Minibinder mutations against a DUF309 domain-containing protein

Target, a DUF309 domain-containing protein from Actinomycetota (possibly a single domain of it): MFTPRREPDPVPRTAPPGAPPVAPPGWPRDVRAAGAPEWERTAVDWLLDICPPEYRGYPGLRRHPVVLARFAVLHVEASQAAVNRGLSEGRGVLRDVAGESEVAAALEVWGREAARLIGVRRAVGLVEEALRGRRYVARM

Starting minibinder, 65 residues: MMTEEERVAEELYEPFEELLRVRERLGGRMSDEEVLELFDEFIYPYRPRMRRRVRRIFRRYMRRR

Predicted structure:
Amino acid sequence: MFTPRREPDPVPRTAPPGAPPVAPPGWPRDVRAAGAPEWERTAVDWLLDICPPEYRGYPGLRRHPVVLARFAVLHVEASQAAVNRGLSEGRGVLRDVAGESEVAAALEVWGREAARLIGVRRAVGLVEEALRGRRYVARM
Amino acid sequence: MMTEEERVAEELYEPFEELLRVRERLGGRMSDEEVLELFDEFIYPYRPRMRRRVRRIFRRYMRRR
């Protein structure tokens, strides 16, 4: 199991002593900012929440958060690919089996999911970087 | 010299452009306000005044496109 260094630097350098950790823009709402108490546990819980439920059946993932984060990145990227294929191919595939309103509703779902996954992909990337020991410093 | 909201915005133009491309693939049916509602996920950690300032930058950005 990877653990942070004895004096990790998850708090931005410009923060005064004792200041709360700062989350970068796009950080997931269900994960505490890196360096906050229990932030890694909340990161692991969130990563498992966005992954298929079967991943909970592999305890090694929970024990190795950086590995879990990489699994989550790949899962989100695959989900993005799937919804983008739906947007590109879905009308043609469905035209003979669904009515025009049902096809339009499906395209709307794929589009809304594509938009949502843009945020999730950024969020999981930020969490992965933080778990690898990279700290966020607010730009000046 | 950049303001604080401009510094935050610099990190977010790329994902904002991705949202706009999704709107284009939907035939433009997503309103400017709907795009901004999706964008709010990126700025939720900021205080309300900062969120309003960043949001205003991107609303203006959409209008100039």

The site combines a helical face of the target, including Gly111, Ala115, Ile118 and Arg122, with a loop running from Ala23 to Arg29. Binder helices 1 and 2 lie against the helical face, while the end of helix 2 and the loop after it meet the target loop. All structures and binding changes here are computed predictions, unconfirmed by measurement. Each mutant is compared with the working design, the best so far, which begins as the starting minibinder.

1. Under V22M, L26N and Y46M, the interface is predicted to become weaker. Binder Val22 and Leu26 originally cover the patch around target Gly111, and binder Tyr46 rests on target Pro25. The mutant cannot be placed reliably, so disruption of this nonpolar packing is only an inference.

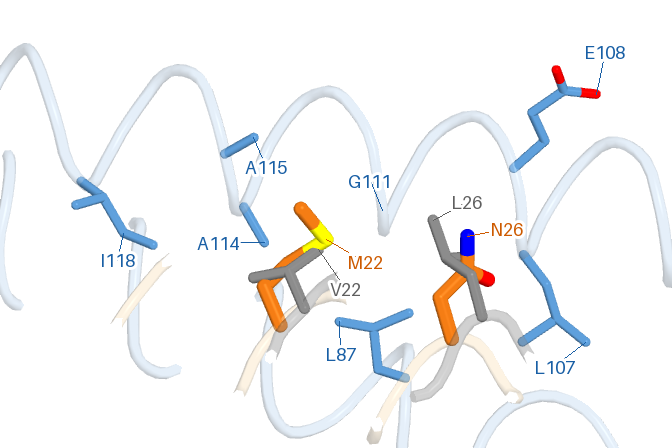
V22M and L26N near target Gly111, Ala114 and Ala115, with old side chains gray, new ones orange and target residues blue. These views use one predicted model apiece and draw its polar contacts as dashes; the description keeps to bonds found in a majority of the models.

2. The prediction for R47E is probably no real difference in affinity. This binder loop position makes no lasting contact with the target with either charge, and the mutation is set aside.

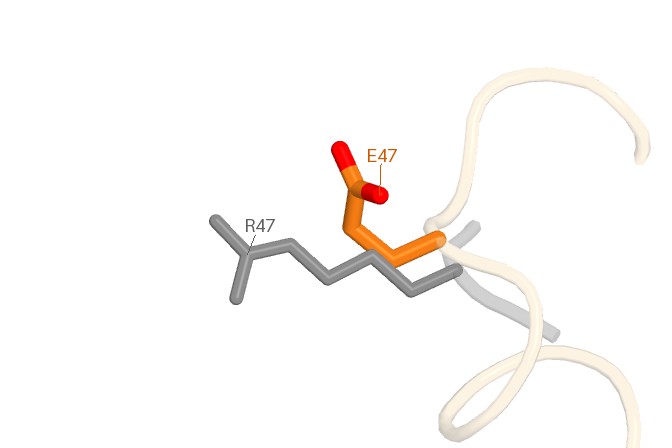
R47E, with no target residue close enough to draw.

3. Relative to the working design, P45N is expected to bind better. Binder Pro45 only grazes target Ala23 and Pro24, whereas asparagine hydrogen-bonds to the Ala23 backbone. Proline has no donor to offer, and the new bond plausibly outweighs losses elsewhere, including the salt bridge from binder Glu34 to target Arg112. P45N is kept.

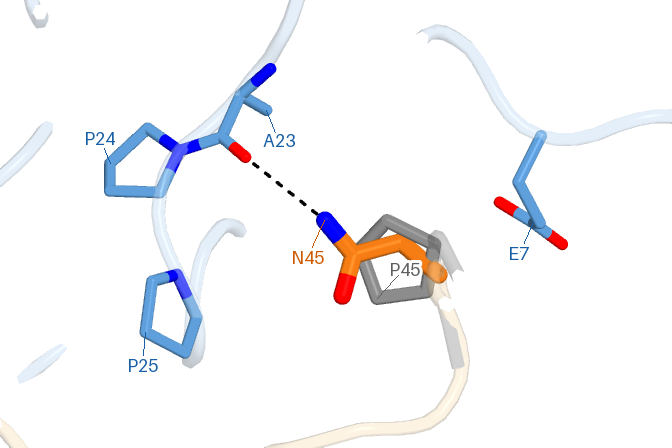
P45N beside target Ala23, Pro24 and Pro25.

4. Under P15Q and L38Y, the modelled interface becomes neither stronger nor weaker. Binder Gln15 lies against target Arg122 as proline did, and binder Tyr38 extends the contact at target Ala115 to Arg116. The binder shifts, and its Glu11 trades earlier contacts for a salt bridge to target Arg122. The working design is unchanged.

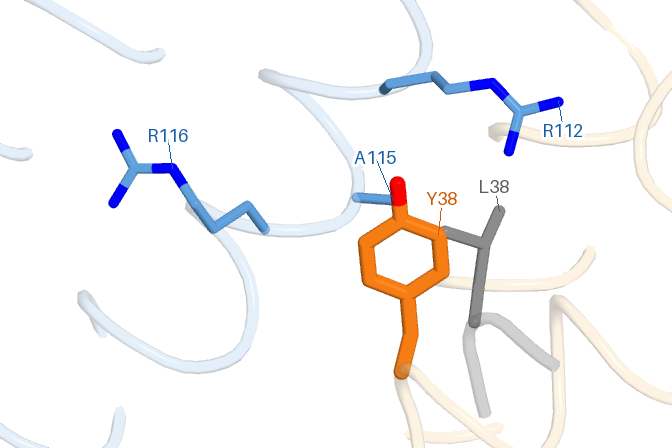
L38Y beside target Arg112, Ala115 and Arg116.

5. The prediction for R7E with F42I is a large loss in affinity. Binder Ile42 preserves the backbone hydrogen bond to target Gly26 but loses the phenylalanine's packing against target Gly119 and Arg122. Binder position 7 only brushes target Arg139 either way. The missing ring is the likelier cause, though it is not tested alone.

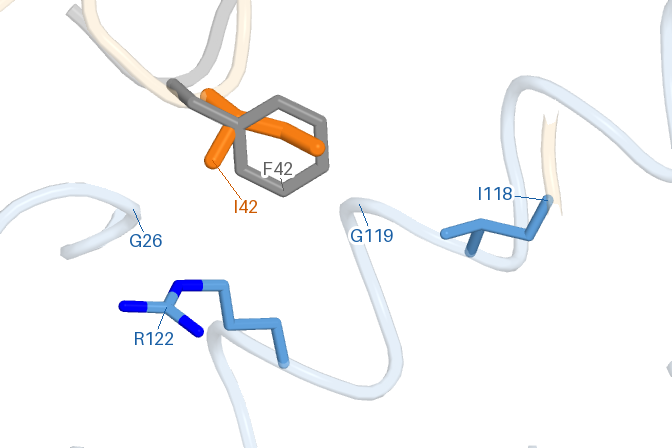
F42I among target Gly26, Ile118, Gly119 and Arg122.

6. Relative to the working design, R49S is expected to bind about the same. Neither side chain at this position in binder helix 3 engages the target, and the mutation is not adopted.

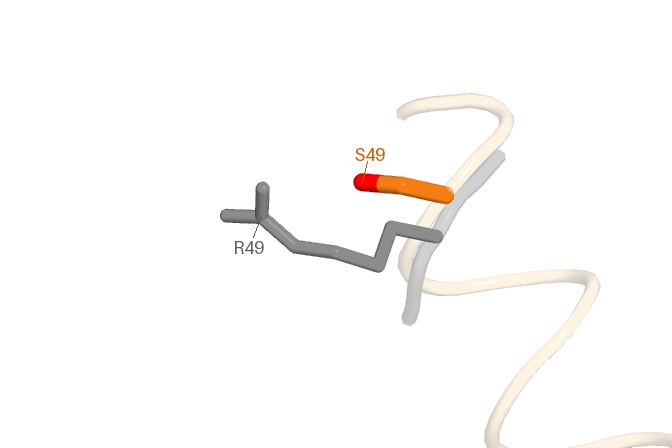
R49S, with no target residue within drawing range.

7. Under P15Q, L38Y and R47E, the interface is predicted to become stronger. Binder Gln15 now adds a hydrogen bond to target Arg122 and contact with Ile118. Binder Tyr38 spans target Arg112, Ala115 and Arg116, and binder Glu11 gains a salt bridge to target Arg122. Binder Glu47 stays off the interface. Mutants 2 and 4 are each neutral, so the gain appears to need the combination. All three mutations are carried forward.

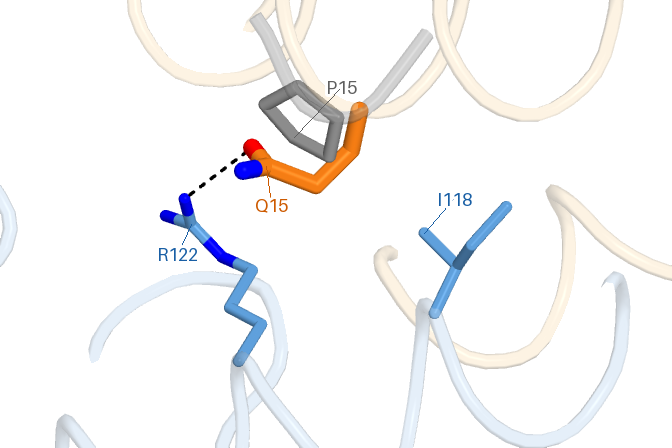
P15Q beside target Ile118 and Arg122.

8. For M30F, Y38D and Y46F, the prediction is a large loss in affinity. No dependable pose emerges. Aspartate may be too short and polar to replace the ring of binder Tyr38 over target Ala115, despite the arginines nearby. The changes to binder Met30, close to that alanine, and binder Tyr46, on target Pro25, could also contribute.

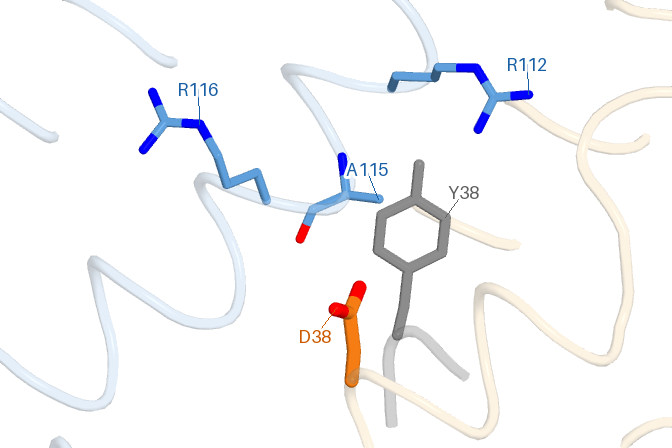
Y38D with target Arg112, Ala115 and Arg116.

9. Relative to the working design, E4Y with Y46P is expected to bind far worse. Binder position 4, previously free, meets target Tyr136, but binder position 46 leaves target Pro25 and the binder docks differently. Proline removes an aromatic surface and restricts the backbone, either of which could unseat the loop.

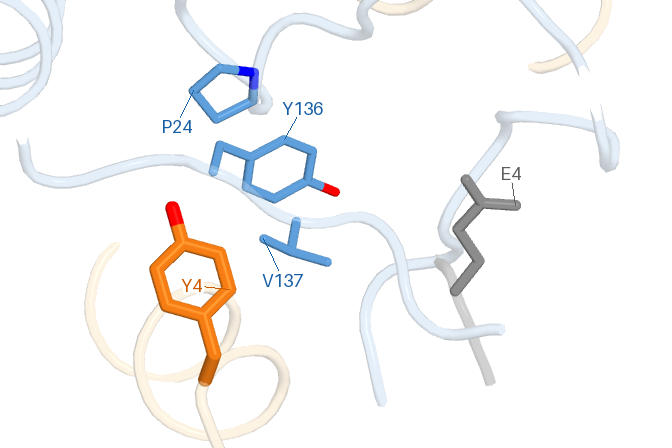
E4Y near target Pro24, Tyr136 and Val137, with the old binder laid onto the new pose.

10. Under L12E, E18Y and F42M, the computed interface becomes much weaker. Binder Glu12 forms a salt bridge with target Arg122 but gives up leucine's contact with target Pro25. Binder Tyr18 loses the glutamate's contact with target Ile118. As the pose shifts, binder Met42 settles on target Ala115 and Ile118, without the bond to Gly26. The new charge pair apparently cannot offset the lost hold on the target loop.

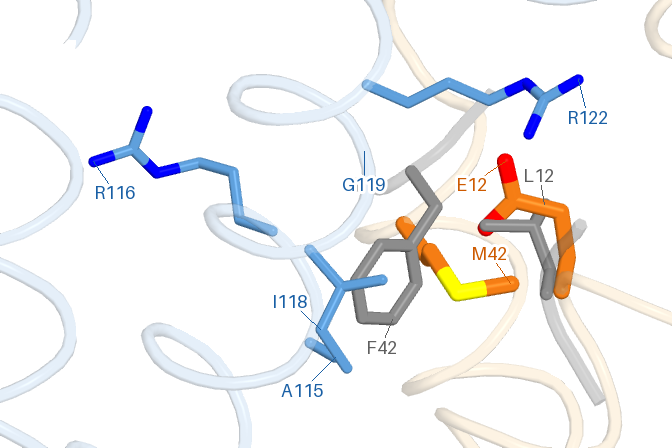
F42M and L12E near target Ala115, Ile118 and Arg122, with the old binder laid onto the new pose.

11. L12D with Q15Y probably brings a loss in predicted affinity. Binder Asp12 abandons leucine's packing on target Pro25 and Arg122. Binder Tyr15 hydrogen-bonds to the backbone of target Gly119 in place of Arg122, and the binder slides. As in mutant 10, an acid seems a poor substitute for the leucine.

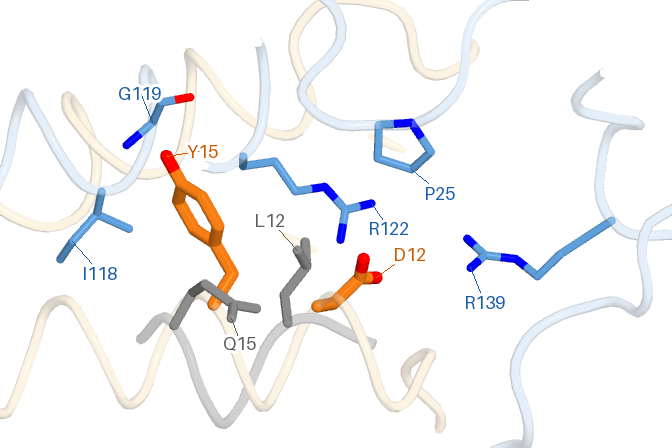
Q15Y and L12D with target Pro25, Gly119, Arg122 and Arg139.

12. Relative to the working design, the mutant with E4M, E11R and E41W is expected to bind far worse. Salt bridges disappear between binder Glu11 and target Arg122 and between binder Glu41 and target Arg29. Both replacements still touch the target, while binder position 4 remains free, so lost charge pairing is the likely explanation.

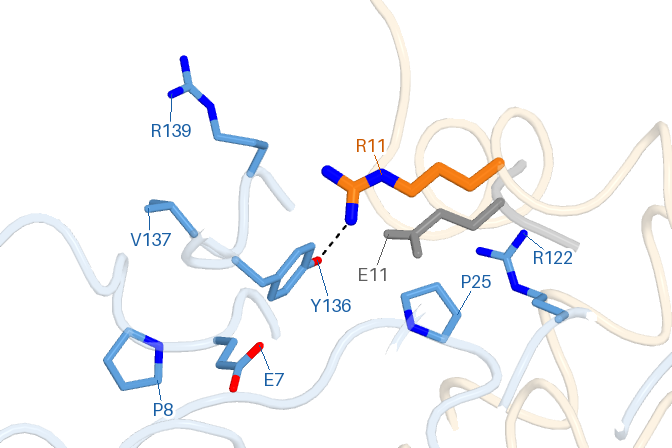
E11R among target Pro25, Arg122 and Tyr136.

13. Under E5P and M30L, the predicted interface is neither stronger nor weaker. Binder position 5 stays clear of the target, and binder position 30 merely exchanges a glancing contact with target Ala115 for one with Arg112. Neither mutation is kept.

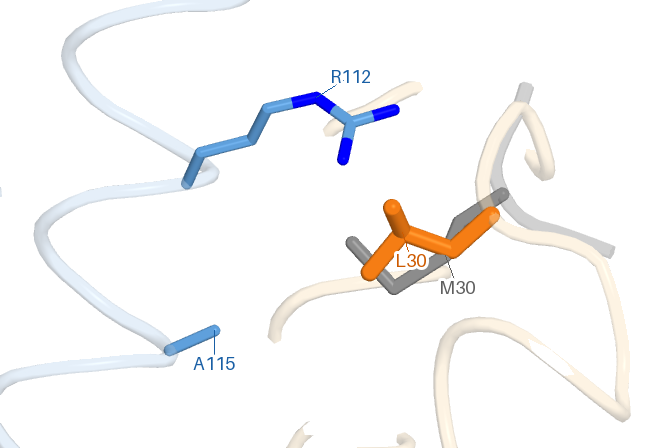
M30L near target Arg112 and Ala115.

14. For Q15D, V22L and E41P, the prediction is a loss in affinity. Binder Asp15 gains a salt bridge to target Arg122, but binder Glu11 loses its own. Binder Leu22 no longer meets target Gly111, and binder Pro41 cannot pair with target Arg29 and may distort helix 2. Any of these could be responsible.

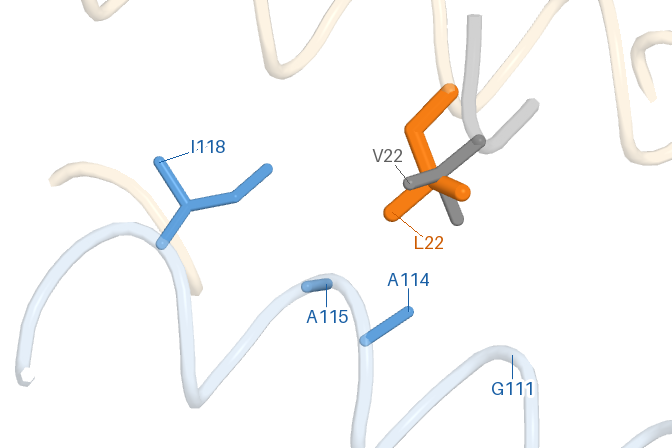
V22L beside target Gly111, Ala114 and Ala115.

15. Relative to the working design, M30L with R49S is expected to bind about the same. Binder Leu30 skims target Arg112 and binder Ser49 makes no stable contact. Some contacts elsewhere lapse without evident cost, and the working design stands.

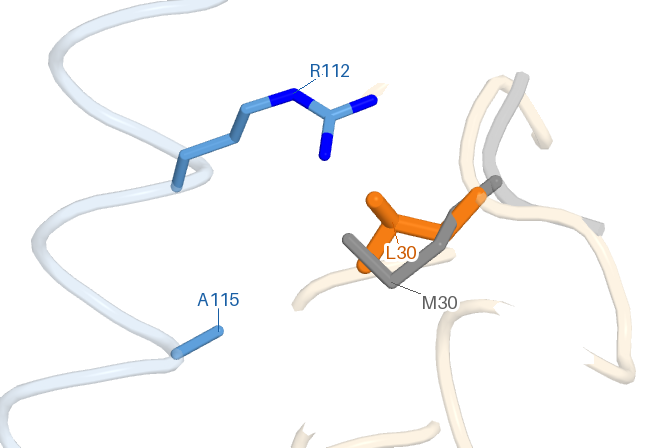
M30L with target Arg112 and Ala115.

16. Under L12M and E47P, the modelled interface becomes weaker. In a shifted pose, binder Met12 leaves target Pro25 and Arg122 for Val11, and binder Pro47 lightly meets target Thr14. Binder Glu11 and Gln15 lose their hydrogen bonds to target Arg122. Either the more flexible side chain or the stiffer loop might cause the slip.

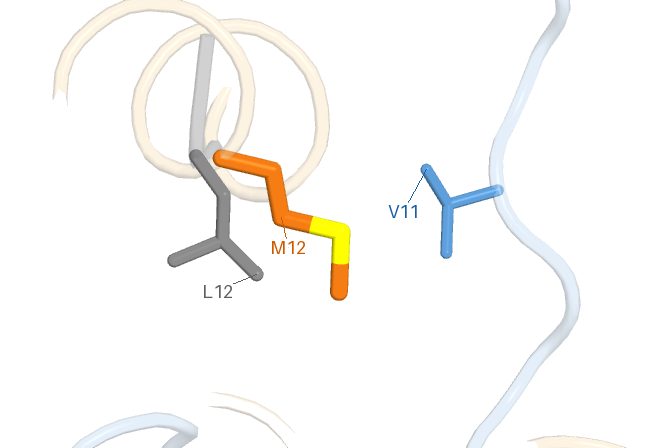
L12M beside target Val11, with the old binder laid onto the new pose.

17. For M30L alone, the prediction is no real difference in affinity. One nonpolar side chain replaces another at the rim of the interface, just reaching target Arg112. The binder keeps Met30.

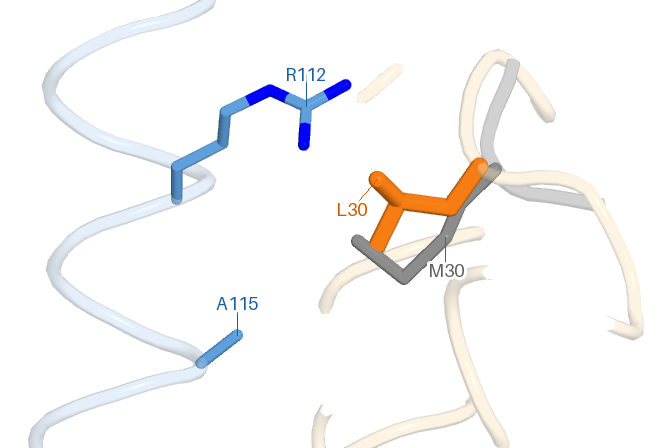
M30L alongside target Arg112 and Ala115.

18. Relative to the working design, E41D with N45Y is expected to bind worse. Binder Asp41 retains the salt bridge to target Arg29, while binder Tyr45 leans on target Ala23 without hydrogen-bonding to it. Loss of that bond is a plausible cause, consistent with mutant 3, although the shorter acid may also matter.

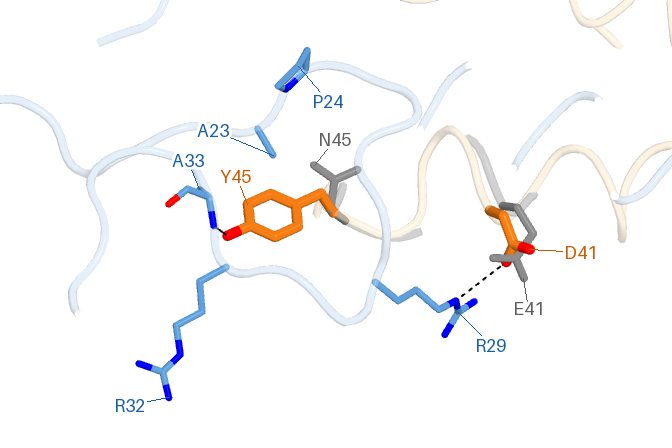
N45Y and E41D near target Ala23, Pro24 and Arg29.

19. Under F39M and R49S, the interface is predicted to become stronger. Neither binder position holds a target contact before or after, and binder Val22 and Tyr38 even lose some packing, so the contacts do not explain the gain. R49S is neutral in earlier backgrounds, which hints at F39M in helix 2 without isolating it. Both are kept.

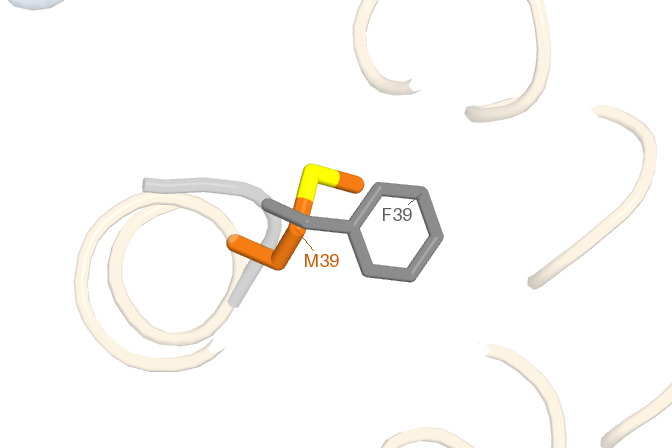
F39M, with no target residue near enough to show.

The best design overall is mutant 19, which carries P15Q, L38Y, F39M, P45N, R47E and R49S. It is predicted to bind far better than the starting minibinder, with a confidently modelled interface.

Final sequence: MMTEEERVAEELYEQFEELLRVRERLGGRMSDEEVLEYMDEFIYNYEPSMRRRVRRIFRRYMRRR

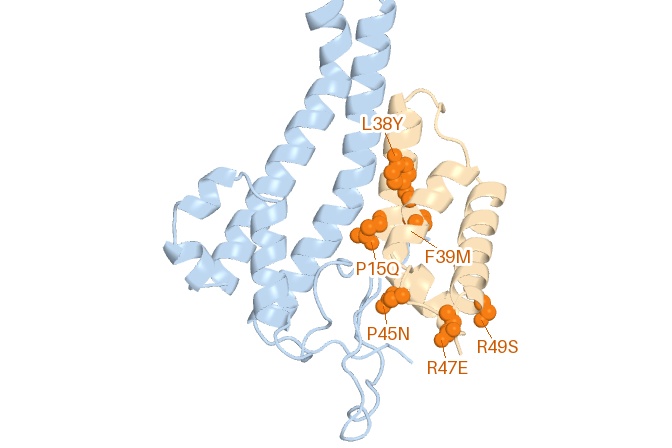
The final complex, with the target pale blue, the binder pale orange and side chains that differ from the start as orange spheres.

Against the target loop, the predictions favor a binder with Leu12 and Tyr46 on target Pro25 and a hydrogen-bond donor such as Asn45 facing the target Ala23 backbone. The aromatic binder Phe42 links that loop to target Gly119 and Arg122. On the helical face, they favor binder Gln15 and Tyr38 in combination with Glu47, and nonpolar binder Val22 and Leu26 over target Gly111. Acids at binder positions 11, 34 and 41 pair with target Arg122, Arg112 and Arg29, respectively, and binder Arg25 hydrogen-bonds to target Asn84 and Ser88, though binder positions 25 and 34 are never varied. Away from the interface, binder Met39 and Ser49 are favored as a pair.

The predictions disfavor mutants that remove the binder's ring at 42 or its acids at 11 and 41, replace its Leu12, or put proline at 41, 46 or 47. These warnings all come from combined mutations, so each is provisional for any single position.